# Reshaping a minibinder for a cupin protein

Our target is a quercetin dioxygenase-like cupin family protein from Actinomycetes: MPEIPKLTHVVIDTVETSDIAPGIVRRGLPGGALAARAFDFAPGTTWPEPDHHATDELIYVAEGELLDNGQTFPAGSFLHYHPGSVHQPGTRTGTRILVFSLPHPTPAT

We start from this 85-residue minibinder: DDFELIEEEGDFEDVDLEEFDQDFNFRYDERRNIVILTFYQKGKRYRLVFRPRRRGLSLEEAYRRYQEVHERARRIIRRALRRRR

Let's walk around the site. The target's Arg26 and Arg37 form a basic patch facing the binder's first helix and the loop after it. Target residues Asp51 to Ala54 run beside the binder's second strand. Elsewhere, the target offers Ile20, Pro48 and Glu49 to the third strand, and a loop carrying His104 to the second helix.

All the structures and outcomes here come from computation, and none has been measured. Each mutant is built on the current lead, our best design so far, and compared with it.

## 1. Arg27Phe and Tyr66His

We begin with Arg27Phe in the second strand and Tyr66His in the second helix, and get a far poorer predicted binder. Arg27 originally rests against target His52, and Tyr66 against target Ala54, Thr55 and His104. The mutant cannot be placed reliably, so we can't tell which swap hurts.

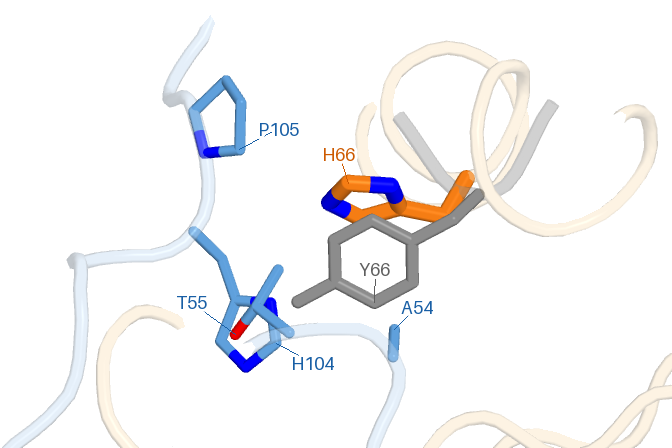
Tyr66His near target Ala54, Thr55 and His104, with the old side chain gray, the new one orange and target residues blue. Only one of the repeated predictions is pictured each time, with dashes for its possible hydrogen bonds; the discussion ignores those that don't recur across predictions.

## 2. Asn25His and Phe26Leu

With Asn25His and Phe26Leu, both in the second strand, the modelled interface deteriorates sharply. In the lead, Asn25 hydrogen-bonds to target Asp51 and the His52 backbone, while Phe26 touches target Ala54. A histidine ring may be too bulky here, but there is no dependable structure to check.

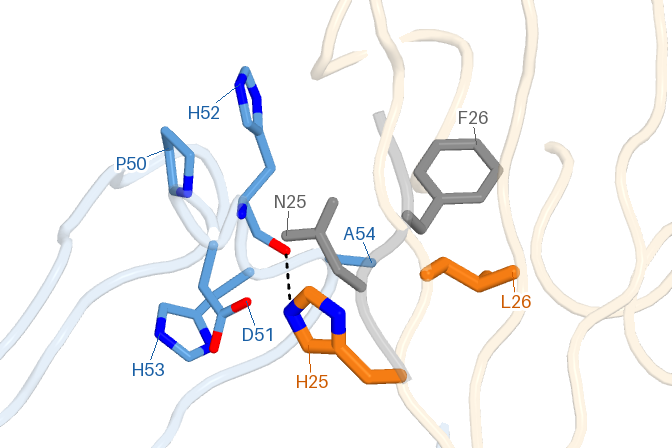
Asn25His and Phe26Leu beside target Pro50 through Ala54.

## 3. Asn25Leu and Lys44Glu

Asn25Leu, paired with Lys44Glu in the fourth strand, is predicted to impair binding severely. Leucine's side chain cannot make asparagine's hydrogen bonds, whereas Lys44 only grazes target Ile20. That casts suspicion on position 25, although the mutant's placement is uncertain and the charge reversal could also matter.

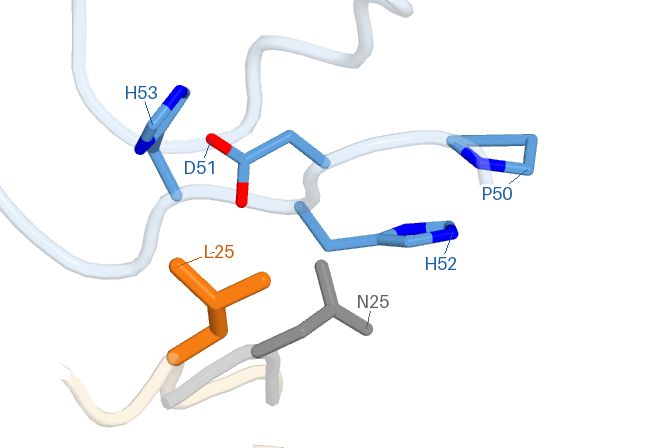
Asn25Leu with target Asp51, His52 and their neighbors.

## 4. Asn25Ser and Tyr66His

Combining Asn25Ser with Tyr66His gives a better predicted binder. Serine keeps the hydrogen bond to the target's His52 backbone but releases Asp51, and binder Phe26 gains a backbone-to-backbone bond with that same histidine. Perhaps the smaller side chain lets the strands approach. His66 retains target Ala54 and Thr55 but loses His104. We carry both swaps forward.

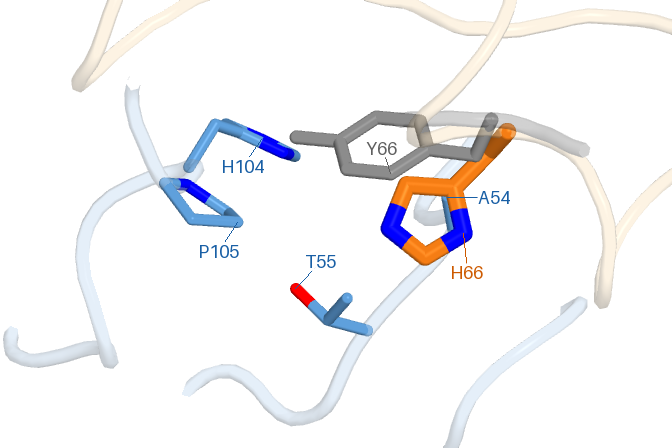
Tyr66His alongside target Ala54, Thr55, His104 and Pro105.

## 5. Phe24Val

Next comes Phe24Val, in the loop before the second strand, and the modelled interface improves. Phenylalanine leans on target His104; valine only brushes it and His52. Meanwhile, binder Ser25 gains contact with target Asp51, suggesting that less bulk helps the strand settle. Val24 joins the current lead.

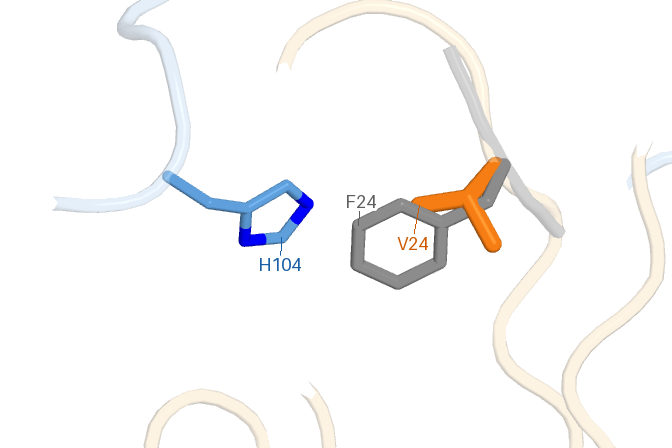
Phe24Val next to target His104.

## 6. Tyr40Phe and Gln67Glu

The predicted effect of Tyr40Phe with Gln67Glu is positive. On the third strand, the ring still lies against target Ile20, Pro48 and Glu49, despite losing its hydrogen bond to Glu49. On the second helix, Glu67 keeps contact with target Pro105 and adds hydrogen bonds to Thr106's side chain and backbone. Either swap could be responsible, and both stay.

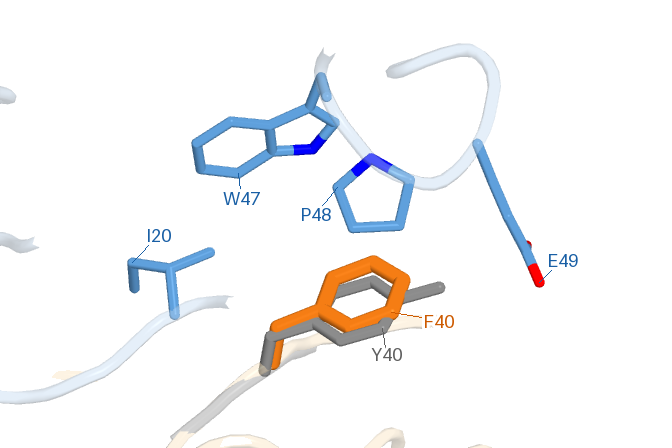
Tyr40Phe among target Ile20, Trp47, Pro48 and Glu49.

## 7. Ser25Val and Arg45Met

Together, Ser25Val and Arg45Met are predicted to be very harmful. Valine lacks a hydroxyl to offer the target's His52 backbone, and methionine cannot preserve the fourth strand's salt bridge from Arg45 to target Glu49. Either loss is a plausible cause, but no trustworthy complex emerges.

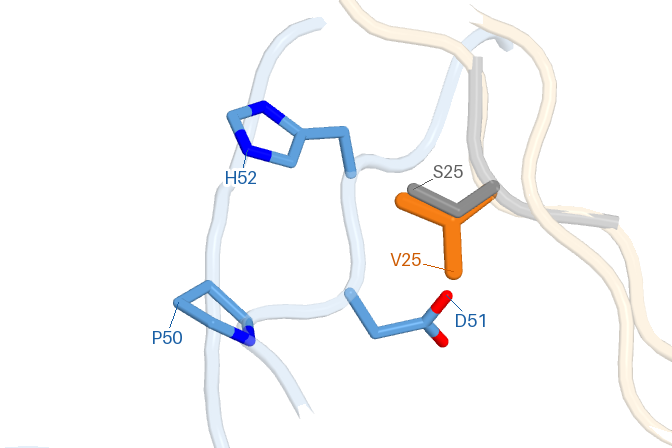
Ser25Val overlaid on the earlier design's pose, near target Pro50, Asp51 and His52.

## 8. Leu59Gln and Tyr63Asn

Two second-helix swaps, Leu59Gln and Tyr63Asn, leave predicted binding about the same. Position 59 has no lasting target contact either way. Tyr63 touches target Ala54 and Gly84, while asparagine just skims Gly84. Binder Glu67 also loses its hydrogen bonds to target Thr106, though binder Glu71 reaches target Pro107, possibly compensating. We keep the current lead.

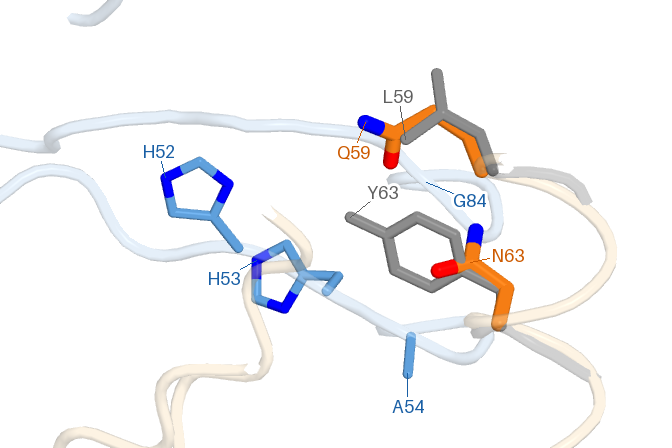
Tyr63Asn and Leu59Gln, shown with target His52, His53, Ala54 and Gly84.

## 9. Arg64Ala

Arg64Ala, on the same helix, is predicted to be harmless but brings no gain. Neither side chain steadily engages the target, which probably explains why, although binder Glu67 loses its bond to the target's Thr106 backbone. The swap isn't retained.

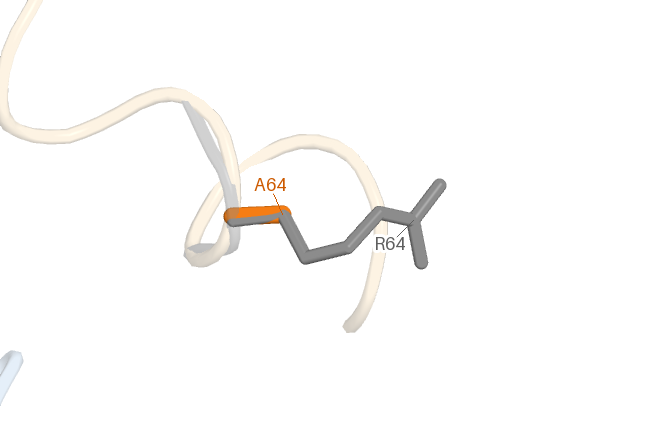
Arg64Ala, with no target residue near enough to draw.

## 10. Leu59Gln

On its own, Leu59Gln has an essentially neutral predicted effect and isn't kept. Again, neither residue holds on to the target. Binder Glu67 loses its bonds to target Thr106 and binder Asp21 its packing against target His104, while other contacts form along that loop. These details seem exchangeable.

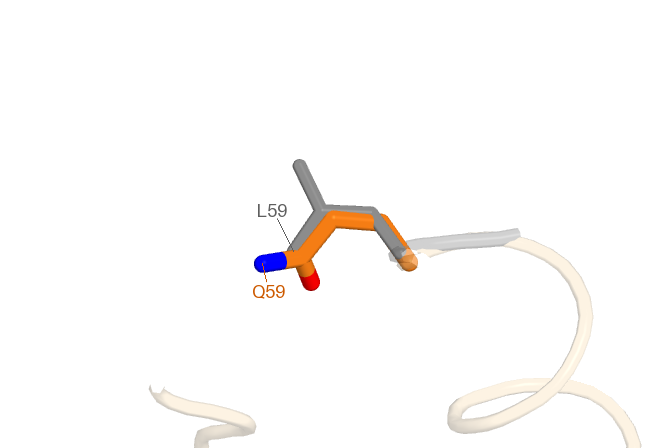
Leu59Gln, with no target residue within drawing distance.

## 11. Phe40Leu and Glu67Met

Phe40Leu plus Glu67Met makes a poorer predicted binder. Leucine keeps target Ile20 and Pro48 but trades Glu49 for Trp47. Methionine lies against target His104 and Pro105, giving up the Thr106 hydrogen bonds. Since those bonds also vanish in neutral mutants, the missing ring is a reasonable suspect, though it isn't tested alone.

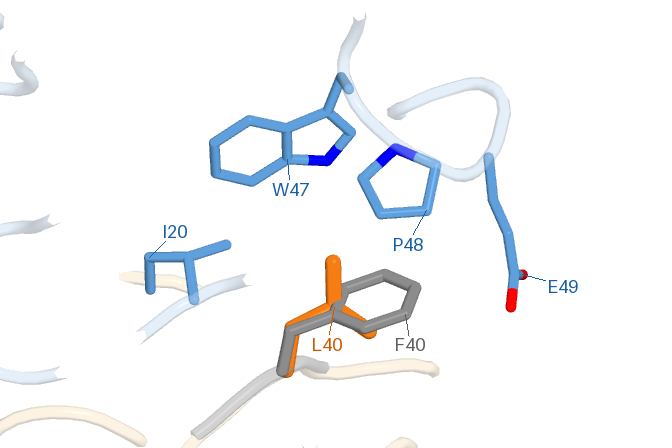
Phe40Leu amid target Ile20, Trp47, Pro48 and Glu49.

## 12. Ser25Asn

Ser25Asn restores the starting residue and is predicted to impair binding. Like serine, asparagine touches target Asp51 and bonds to the His52 backbone, and it even adds a bond to the Pro50 backbone. Changes elsewhere match those of the neutral Leu59Gln, so contacts don't explain the drop. Still, this single swap shows that serine is preferred in the current lead.

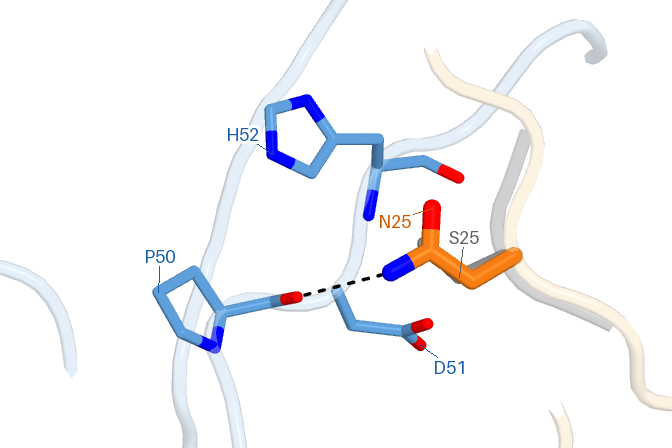
Ser25Asn beside target Pro50, Asp51 and His52.

## 13. Gln22Ser and Arg27Ser

For Gln22Ser with Arg27Ser, the predicted effect is strongly negative. On the first helix, Ser22 keeps the backbone hydrogen bond to target Arg37 but loses glutamine's bond to target Arg26 and contact with Ala35. Binder Glu19 also loses its salt bridge to Arg26. Ser27 still touches target His52, so the basic patch looks the likelier trouble spot.

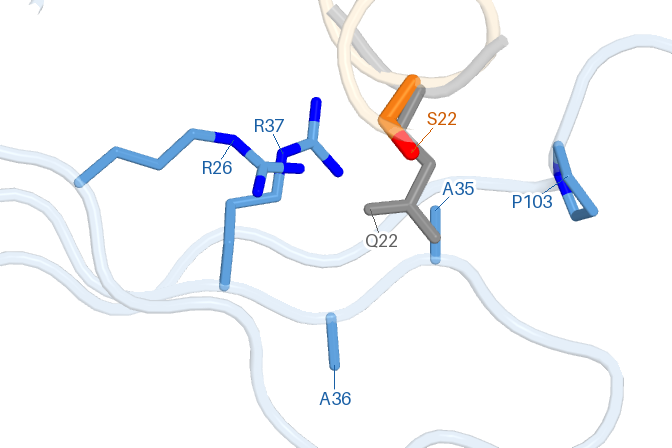
Gln22Ser with target Arg26, Ala35 and Arg37.

## 14. Glu19Ser and Gln22Met

When Glu19Ser and Gln22Met enter the first helix, the modelled interface deteriorates. Ser19 gives up a hydrogen bond to target Ser18 and the salt bridge to target Arg26. Met22 preserves the contacts with target Ala35 and Arg37, but not the Arg26 hydrogen bond. Both swaps take partners from that arginine, which may explain the cost.

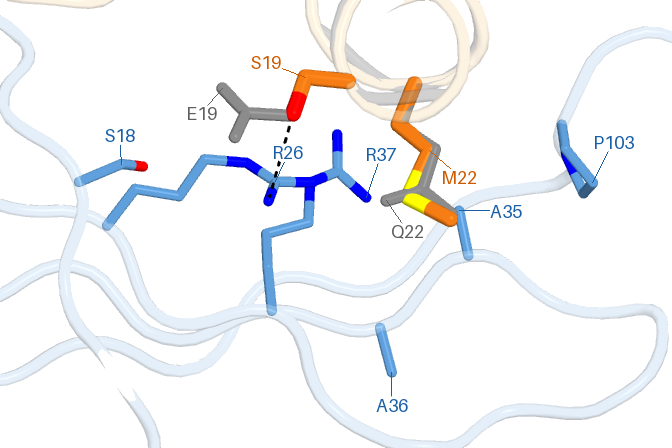
Gln22Met and Glu19Ser near target Ser18, Arg26, Ala35 and Arg37.

## 15. Glu19Lys and His70Trp

The mutant carrying Glu19Lys and His70Trp is a much poorer predicted binder. Lysine still reaches target Ser18 and Arg26, but like charges now replace a salt bridge. On the second helix, Trp70 keeps target His104 and adds Ala54. Repulsion is a natural explanation, though tryptophan's bulk may contribute.

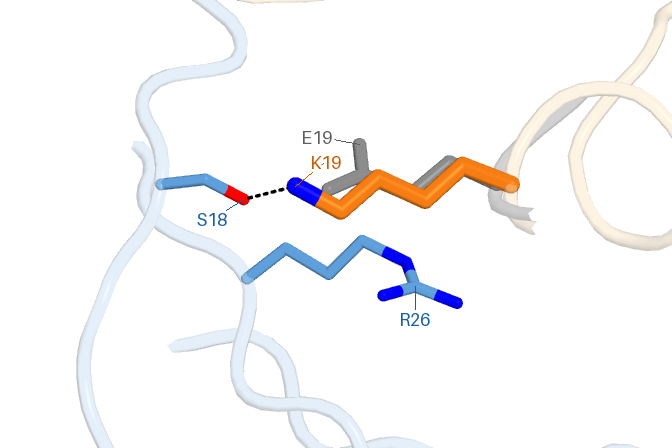
Glu19Lys beside target Ser18 and Arg26.

## 16. Gln22Lys and Asp23Asn

Now take Gln22Lys and Asp23Asn, a pair predicted to be very harmful. From its loop, binder Asp23 forms salt bridges with target Arg26 and Arg37. These swaps remove its charge and put a positive one next door, presumably a poor match for arginines. The mutant finds no reliable binding arrangement.

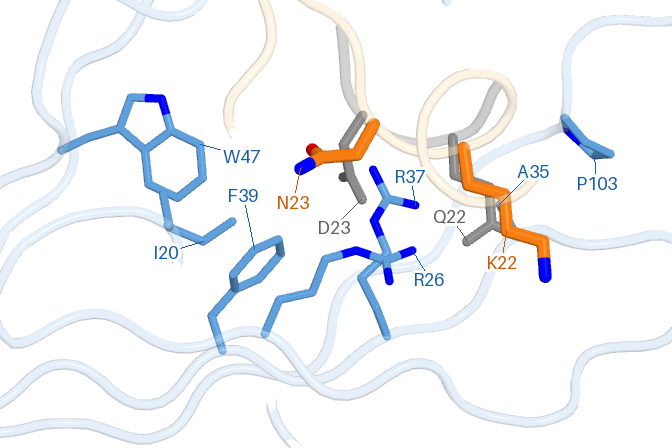
Gln22Lys and Asp23Asn around target Arg26, Ala35 and Arg37.

## 17. Asp23Gly and Gln41Glu

Asp23Gly, with Gln41Glu in the third strand, is predicted to impair binding greatly. Glycine removes the same salt bridges and may loosen the loop. Gln41 makes only glancing contact with target Asp19, where glutamate could be repelled. The complex is too uncertain to separate these ideas.

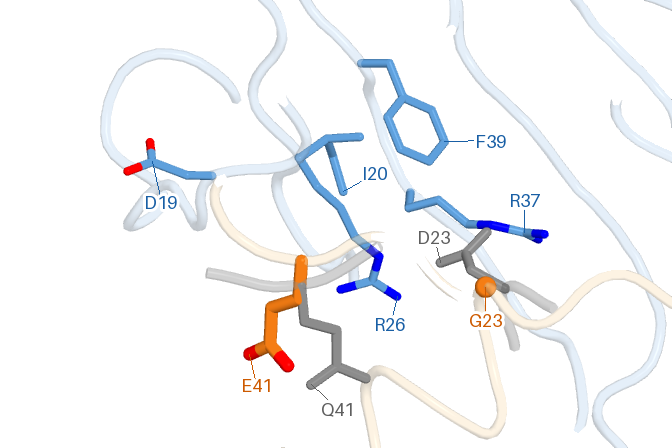
Asp23Gly and Gln41Glu overlaid on the earlier design's pose, with target Asp19, Arg26 and Arg37.

## 18. Asp21Glu

Asp21Glu lengthens a first-helix side chain by one carbon, and the predicted effect is negative. Aspartate nestles against target His104, with a hydrogen bond between their backbones. Glutamate only skims that loop, and binder Glu67 loses its bonds to target Thr106. A new bond from binder Arg74 to the target's Pro105 backbone apparently cannot compensate. With charge unchanged, length is the likely issue.

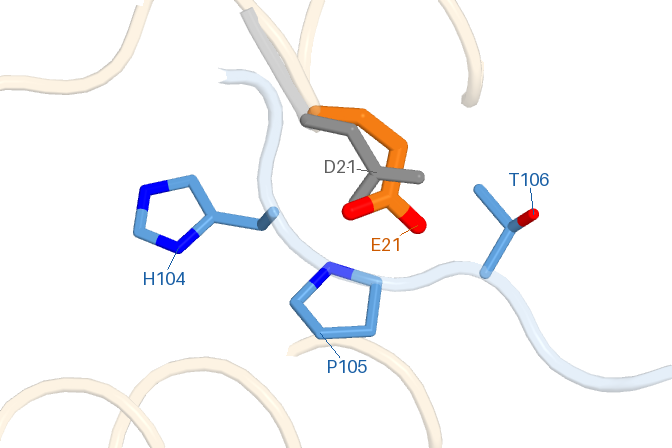
Asp21Glu near target His104, Pro105 and Thr106.

## What this target wants

The best design is mutant 6, a far better predicted binder than the start, with a confidently modelled interface. It carries Phe24Val, Asn25Ser, Tyr40Phe, Tyr66His and Gln67Glu.

Here is its sequence: DDFELIEEEGDFEDVDLEEFDQDVSFRYDERRNIVILTFFQKGKRYRLVFRPRRRGLSLEEAYRRHEEVHERARRIIRRALRRRR

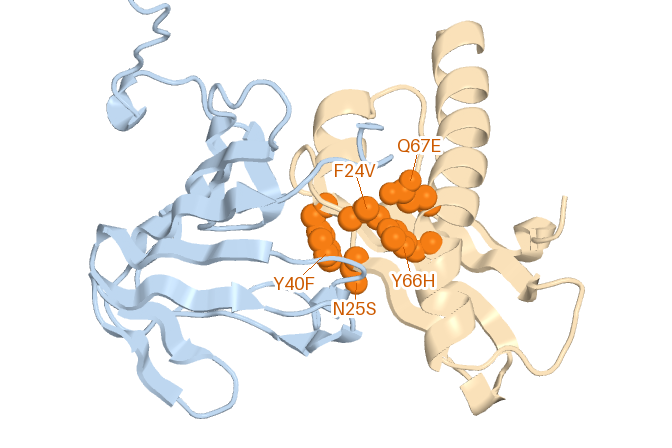
The whole final complex, with the target pale blue, the binder pale orange and side chains that differ from the start as orange spheres.

The clearest lessons come from single swaps, where the predictions favor compact binder residues: aspartate over glutamate at 21, valine over phenylalanine at 24, and serine over asparagine at 25, beside the target's His52 backbone.

More tentatively, paired swaps favor acidic Glu19 and Asp23 and hydrogen-bonding Gln22 opposite the target's arginines. They also point to an aromatic ring at 40 against target Ile20 and Pro48, and a positive Arg45 by target Glu49. On the binder's second helix, His66 and Glu67 fit without earning individual credit, while 59, 63 and 64 tolerate the swaps tried.

Above all, the predictions favor keeping positive charge away from the target's basic patch, preserving the acids that face it, and avoiding extra bulk at binder positions 21, 24 and 25.